# Designing a minibinder against a Rhodopirellula protein

The target is the cytoskeleton assembly control protein from Rhodopirellula europaea.

Target sequence: MTEKKVAKSVDVLDSTKTRTWIDNTGNWGTDGRLVEVRENEIQILKTNGRTCTVPMERLSEADRAYVDSIRAQVSELLFAMASVD

Starting binder: SEEESDDEEEEEFIKYIDSIFGGASEALRKLARKYYKKLKKIIKESGKKLTEKAKERLKDLYFKLADDAARNGISKEKVMKVFERMLLKLLLQ

This is the structural model for those sequences.
Amino acid sequence: MTEKKVAKSVDVLDSTKTRTWIDNTGNWGTDGRLVEVRENEIQILKTNGRTCTVPMERLSEADRAYVDSIRAQVSELLFAMASVD
Amino acid sequence: SEEESDDEEEEEFIKYIDSIFGGASEALRKLARKYYKKLKKIIKESGKKLTEKAKERLKDLYFKLADDAARNGISKEKVMKVFERMLLKLLLQ
Repeated sequence: MTEKKVAKSVDVLDSTKTRTWIDNTGNWGTDGRLVEVRENEIQILKTNGRTCTVPMERLSEADRAYVDSIRAQVSELLFAMASVD
Repeated sequence: SEEESDDEEEEEFIKYIDSIFGGASEALRKLARKYYKKLKKIIKESGKKLTEKAKERLKDLYFKLADDAARNGISKEKVMKVFERMLLKLLLQ
């Protein structure tokens, strides 16, 4: 068997790392970390210390998948807490 | 002041809850404010790396919120959505 991996969903929201964000046209981008996920938009704290708000519909496919993975991890945590299983 | 900043953060979250539900009831707003404070404290003490002990505290808090909400006629669906949004906001900061 191969080596055991320690990365688990339990540490899932250690997602504060800076990444490059690109919109769905490819013409806008910024470096920053995700700091808020709302229903139809996100907030990014840019490396210059300023925040920007990006509509979900303007995210590139890759950036949307990243945001969706964060939402899914929070949903899994909540389902685990609400379950008696 | 730190207390003033926390109050502004709570108010912003309540406005967000209002937008999600098209106007949250006063009971829901009061519970959201109360439990946002409690959740923030747990996360602050635990850090973003949630230990099993911290998860037990979150679970206890969720069920307490659910009990309070039920007594105020607030649906389980709304409770789960509010708590999910609290987690998303507090765990990303």

All structures and binding outcomes here are computed predictions, not measurements.

Round 1. True or false: E12→Q, L58→Y and K59→F together cost the binder some binding? In the starting design, E12 on helix 1 forms a salt bridge with target R38, while L58 and K59 on helix 3 rest against target M81. Prediction: true, binding is lost. Q12 has no lasting contact and Y58 only grazes M81, although F59 lies against target L77 and M81. The missing salt bridge or looser packing at 58 may be responsible. The start remains the working design.

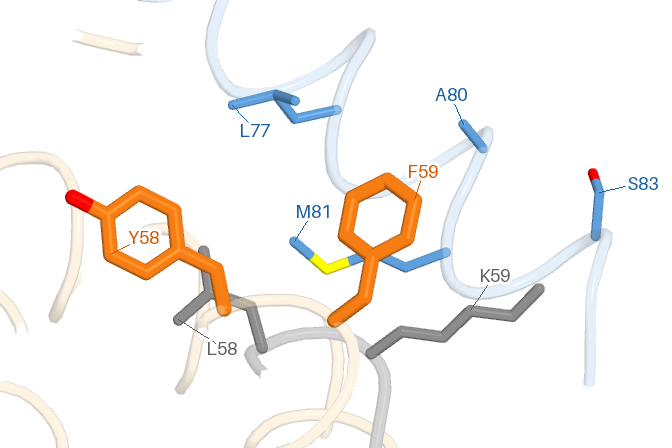
K59→F and L58→Y near target L77 and M81, with old side chains gray, new ones orange and target residues blue. The close-ups each come from a single predicted structure, whose polar contacts are dashed; the discussion ignores those that don't recur across predictions.

Round 2. Can I order E52→Y, R85→W and L91→H without worrying about losing binding? Binder E52 on helix 3 has no regular partner; on helix 4, R85 pairs with target E39 and L91 touches target L13. Prediction: no, binding likely drops sharply. The variant cannot be placed reliably on the target. Losing both a salt bridge and a hydrophobic contact is a possible cause.

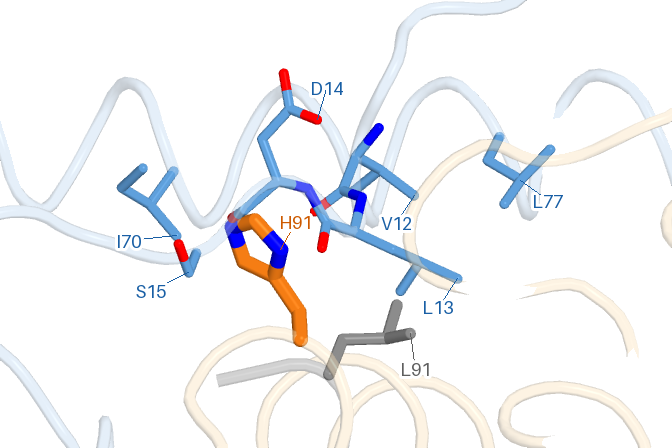
L91→H with target V12, L13 and D14.

Round 3. Which way does binding move with L50→V, Y62→F and L92→E? Binder loop residue L50 brushes target V10 and L77, and Y62 on helix 3 meets target L78 and A82. L92 on helix 4 lies along target strand residues L34 to E36, with a backbone hydrogen bond to target R33. Prediction: steeply downward. No dependable bound structure emerges. A carboxylate at 92 could be repelled by target E36, but that replacement is not tested alone.

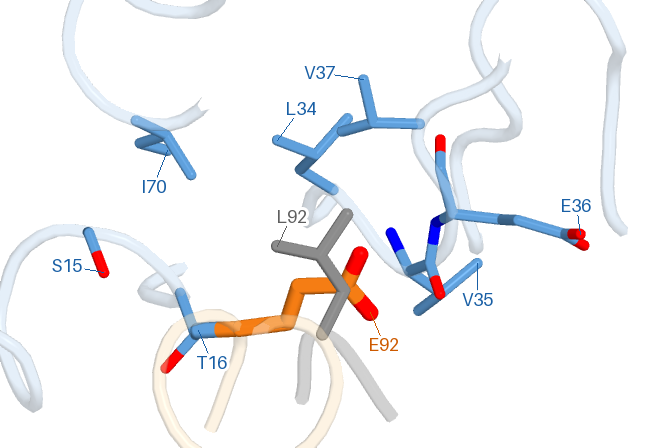
L92→E beside target L34, V35 and E36.

Round 4. Does combining E12→S, K55→R and Y62→L reduce binding? Binder E12 pairs with target R38 but sits near the like-charged target E36. K55 on helix 3 touches target L77, and Y62 covers target L78 and A82. Prediction: no, it increases binding, and this becomes the working design. S12 hydrogen-bonds to R38, R55 skims target M81, and L62 reaches M81 as well as L78 and A82. Binder Y16 also gains contact with target E39. Reduced repulsion and a better-fitting aliphatic side chain may both help, though the credit cannot be divided.

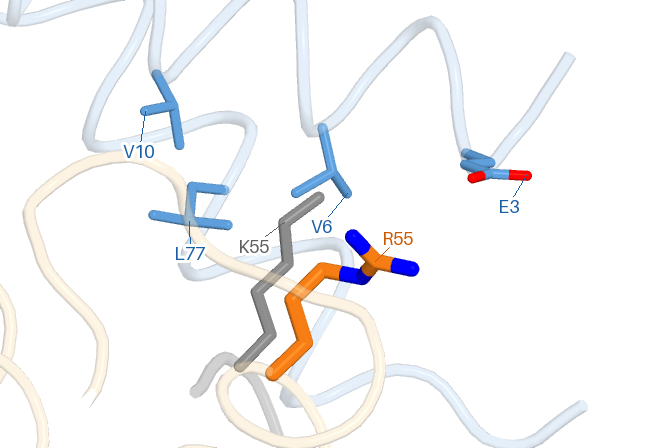
K55→R with target V6, V10 and L77.

Round 5. True or false: K48→L, R55→K and M80→V weaken binding? Binder K48, in a loop, touches target D14, R55 skims target M81, and M80 on helix 4 sits against target L78 and A82. Prediction: true, binding weakens. K55 regains target L77, but L48 only brushes target L13 and V80 scarcely reaches L78. Valine may be too short to fill the space methionine occupies, although the other replacements could contribute.

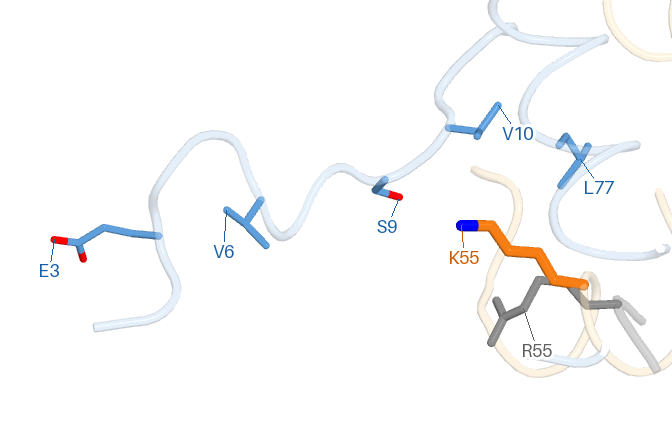
R55→K with target V6, V10 and L77.

Round 6. Can I order E84→D and expect to keep binding? Binder E84, on helix 4, leans on target L78. Prediction: no, binding likely drops. D84 still touches L78, but the binder shifts, and its S12 and Y16 lose contacts with target R38 and E39. Because the charge is unchanged, the loss probably reflects aspartate being one methylene shorter.

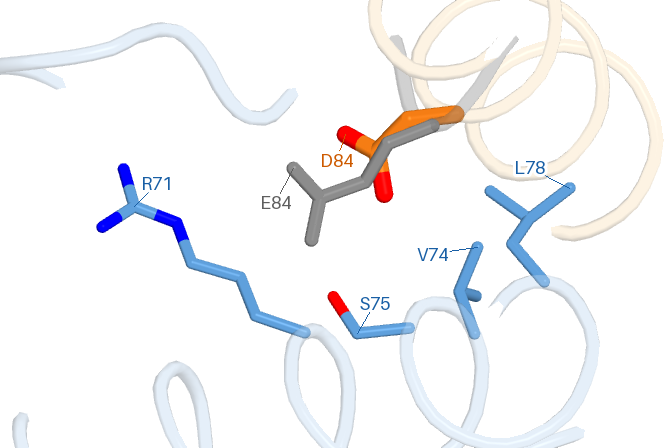
E84→D near target V74, S75 and L78.

Round 7. In which direction, if any, do F63→L, L87→V and L91→K move binding? Binder F63 on helix 3 lightly touches target M81 and A82, L87 on helix 4 meets target V74, and L91 meets target L13. Prediction: far downward. The complex is too uncertain for its contacts to be read. Shortening one leucine and exchanging another for a charged residue may undermine the hydrophobic face of helix 4.

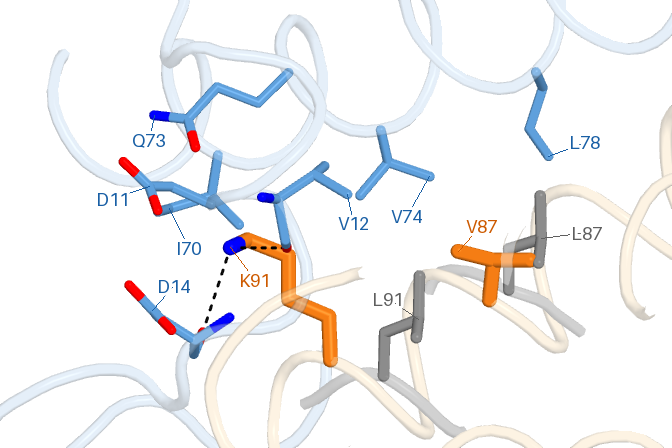
L91→K and L87→V with target V12, I70 and V74.

Round 8. Do L50→M, E84→A and R85→K reduce binding? In the working design, L50 contacts target V10, E84 contacts target L78, and R85 forms a salt bridge with target E39. Prediction: yes, greatly. M50 lies against target L77 and K85 keeps the bridge, but A84 makes only glancing contact with target V74 and L78, and binder Y16 loses contacts with E39. As in round 6, a shorter side chain at 84 may be part of the problem.

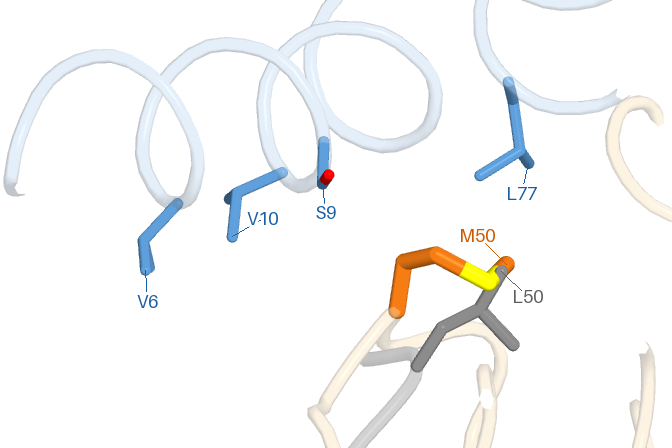
L50→M near target V10 and L77.

Round 9. True or false: K59→R, F63→L and L87→Y cost some binding? Binder K59 rests on target M81, F63 grazes target M81 and A82, and L87 sits against target V74. Prediction: true, much binding is lost. R59 adds a hydrogen bond to the M81 backbone, but L63 has no stable contact and Y87 merely brushes the target helix. Tyrosine may fit poorly where leucine sits. Rounds 7 and 9 both alter 63 and 87, so neither separates their roles.

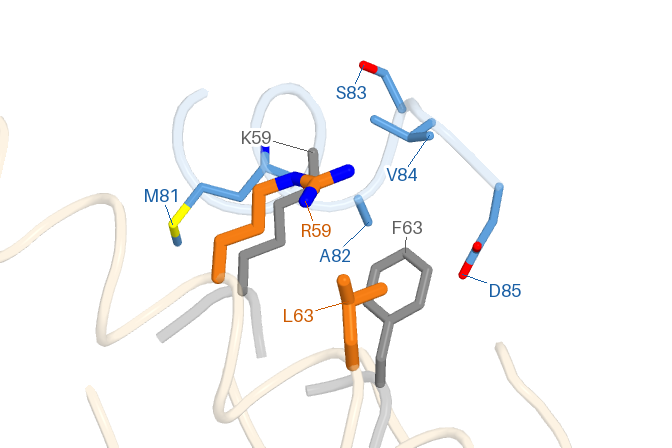
K59→R and F63→L beside target M81, A82 and D85.

Round 10. Can I order K89→N without risking binding? Binder K89, on helix 4, forms a salt bridge with target E36, though it also lies near the positive target R38. Prediction: no, binding likely falls a long way. N89 hardly reaches target E36 and V37, and hydrogen bonds from binder S12 and Y16 disappear. The salt bridge seems to be worth more than any relief from repulsion.

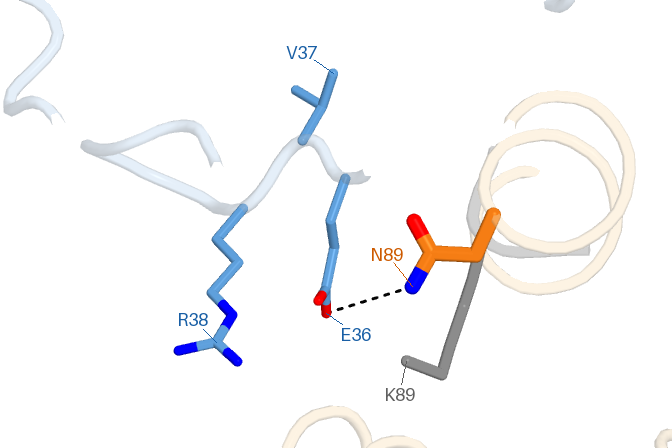
K89→N with target E36, V37 and R38.

Round 11. What direction does binding take with K89→W? This replaces the same binder lysine, the partner of target E36, with a large aromatic residue. Prediction: sharply downward. No trustworthy arrangement of the complex results. Both a small polar residue and a bulky one fare badly here, suggesting that the position needs lysine's positive charge and flexible reach.

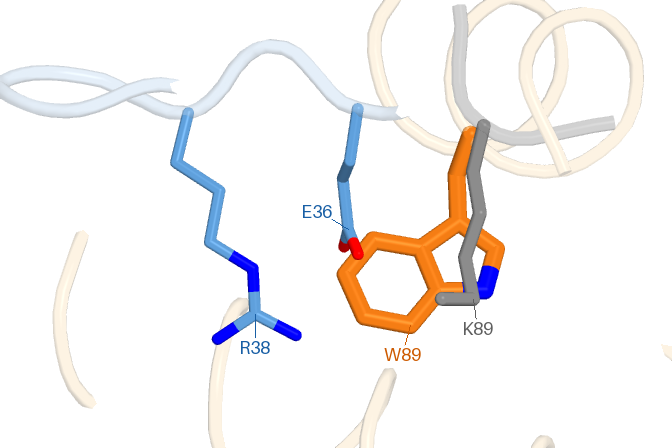
K89→W, laid onto the earlier design's pose, with target E36 and R38.

Round 12. Does L58→M reduce binding? Binder L58, on helix 3, presses against target M81. Prediction: no, it increases binding, and the replacement joins the working design. M58 keeps the M81 contact, while binder L50 settles against target L77 and binder L88 gains a backbone-to-backbone hydrogen bond with target V37. Binder Y16 gives up a hydrogen bond, and binder L62 leaves target L78. Flexible, unbranched methionine may let the surfaces seat better than leucine or the rigid tyrosine of round 1 does.

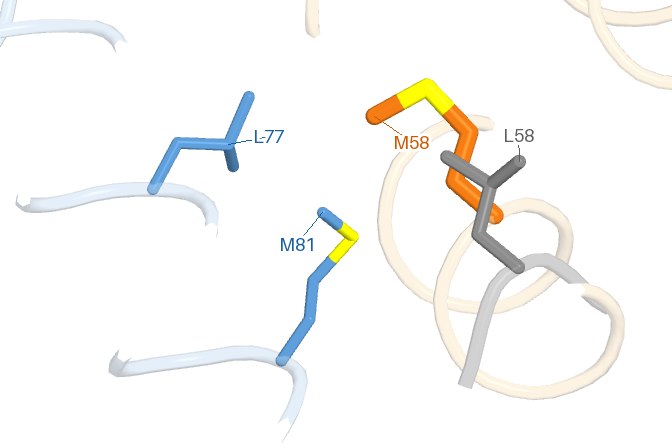
L58→M beside target L77 and M81.

Round 13. True or false: L62→F costs the binder some binding? Binder L62 now touches target M81 and A82. Prediction: true, binding declines. F62 contacts target L78 and A82 but misses M81, as the original tyrosine does in the starting design. The backbone bond between binder L88 and target V37 also goes. An aromatic ring appears to suit this spot less well than leucine.

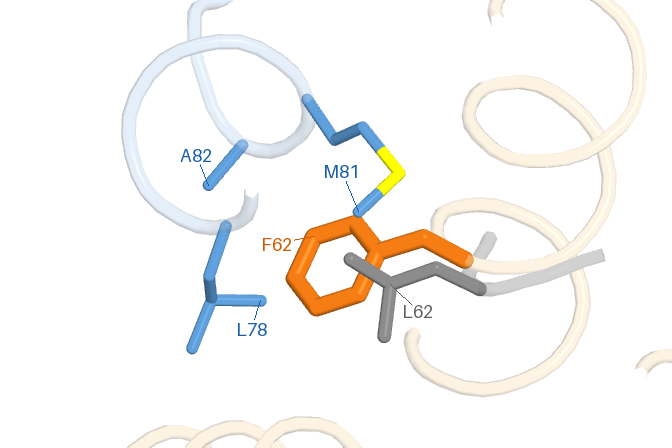
L62→F with target L78, M81 and A82.

Round 14. Can I order A32→I without worrying about binding? Binder A32 lies on helix 2 and has no persistent contact with the target. Prediction: yes, binding should hold steady. I32 also stays out of the interface, which probably explains the tolerance, although some contacts elsewhere come and go. The working design keeps alanine.

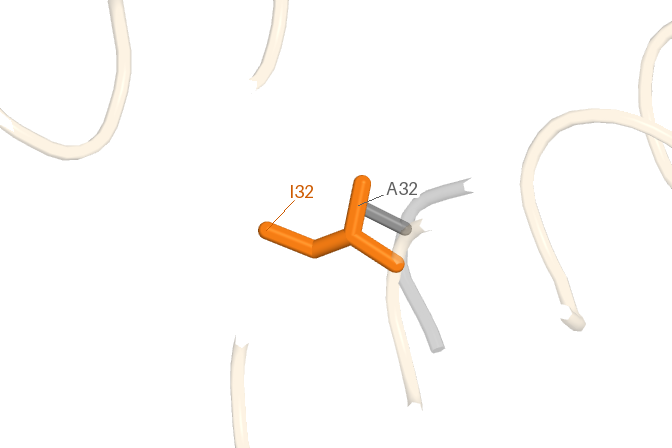
A32→I, with no target residue close enough to be drawn.

Round 15. Which way, if at all, does F83→S change binding? Binder F83, on helix 4, lies against target L78 and M81. Prediction: strongly downward. S83 still touches M81, but the binder shifts, separating its M58 from M81 and its L50 from target L77. The large hydrophobic ring probably supports the surrounding packing in a way that small, polar serine cannot.

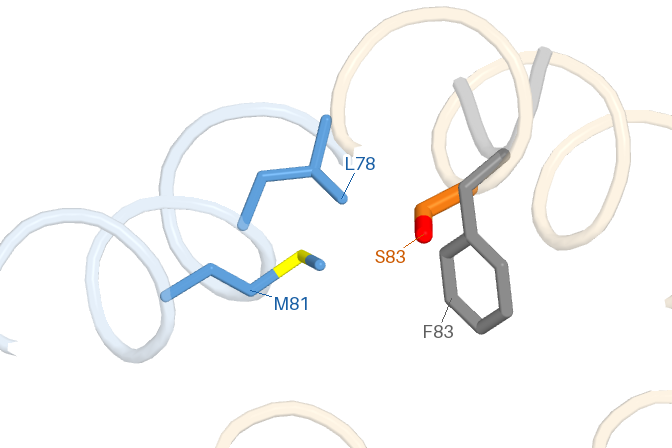
F83→S near target L78 and M81.

Round 16. Does K49→H reduce binding? Binder loop residue K49 makes only faint contact with target V12. Prediction: yes, it reduces binding. H49 gains a hydrogen bond to target D11, but binder L50 leaves target L77 and binder L88 loses its backbone bond to target V37. The new bond may come at the expense of a better fit elsewhere.

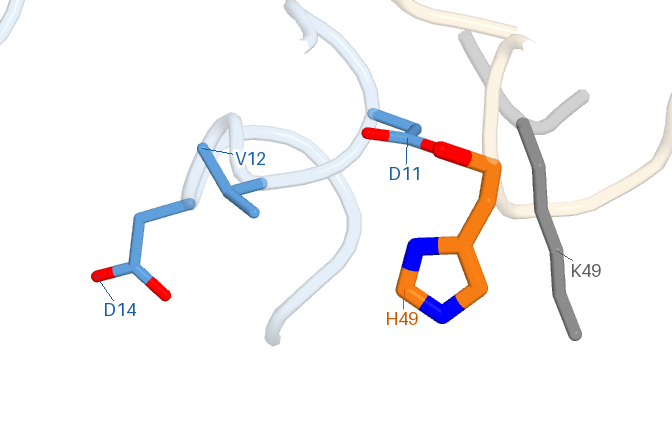
K49→H with target D11, V12 and D14.

The best design overall is that of round 12, carrying E12→S, K55→R, L58→M and Y62→L. It is predicted to bind far better than the start, and its modelled interface is confident.

Final binder: SEEESDDEEEESFIKYIDSIFGGASEALRKLARKYYKKLKKIIKESGKKLTEKARERMKDLLFKLADDAARNGISKEKVMKVFERMLLKLLLQ

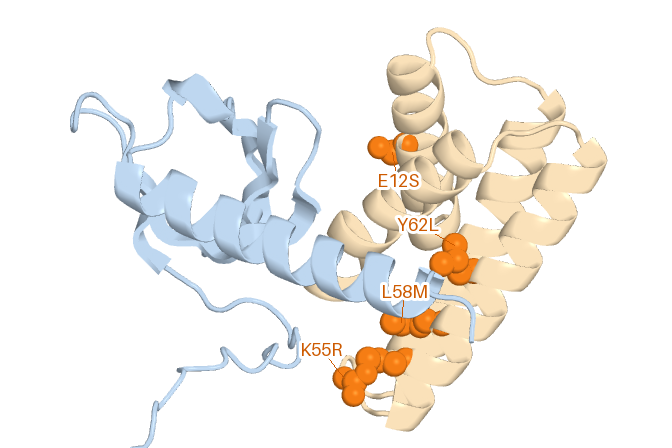
The whole final complex, with the target pale blue, the binder pale orange and side chains that differ from the start as orange spheres.

The predictions favor a binder that covers the target's helical patch of V74, L77, L78, M81 and A82 with well-fitted hydrophobic side chains. Single replacements support flexible methionine at binder position 58, leucine over phenylalanine at 62, a large nonpolar residue at 83 and glutamate's length at 84. Binder L50, F63, M80, L87 and L88 also line this patch, though none is tested alone.

Along the target's neighboring strand and loop, the predictions favor charge pairing and backbone hydrogen bonds. Binder K89 opposite target E36 has the clearest support. In the model, binder R85 pairs with target E39, Y16 lies on target R38, and L88 and L92 hold the strand. Serine at binder position 12 avoids placing an acid near E36, although its benefit is seen only in combination.

The changes to avoid are removing the charge at binder position 89, shrinking 83 or 84 and, more tentatively, putting charged residues in place of L91 or L92. An extra hydrogen bond does not by itself improve predicted binding when existing contacts loosen.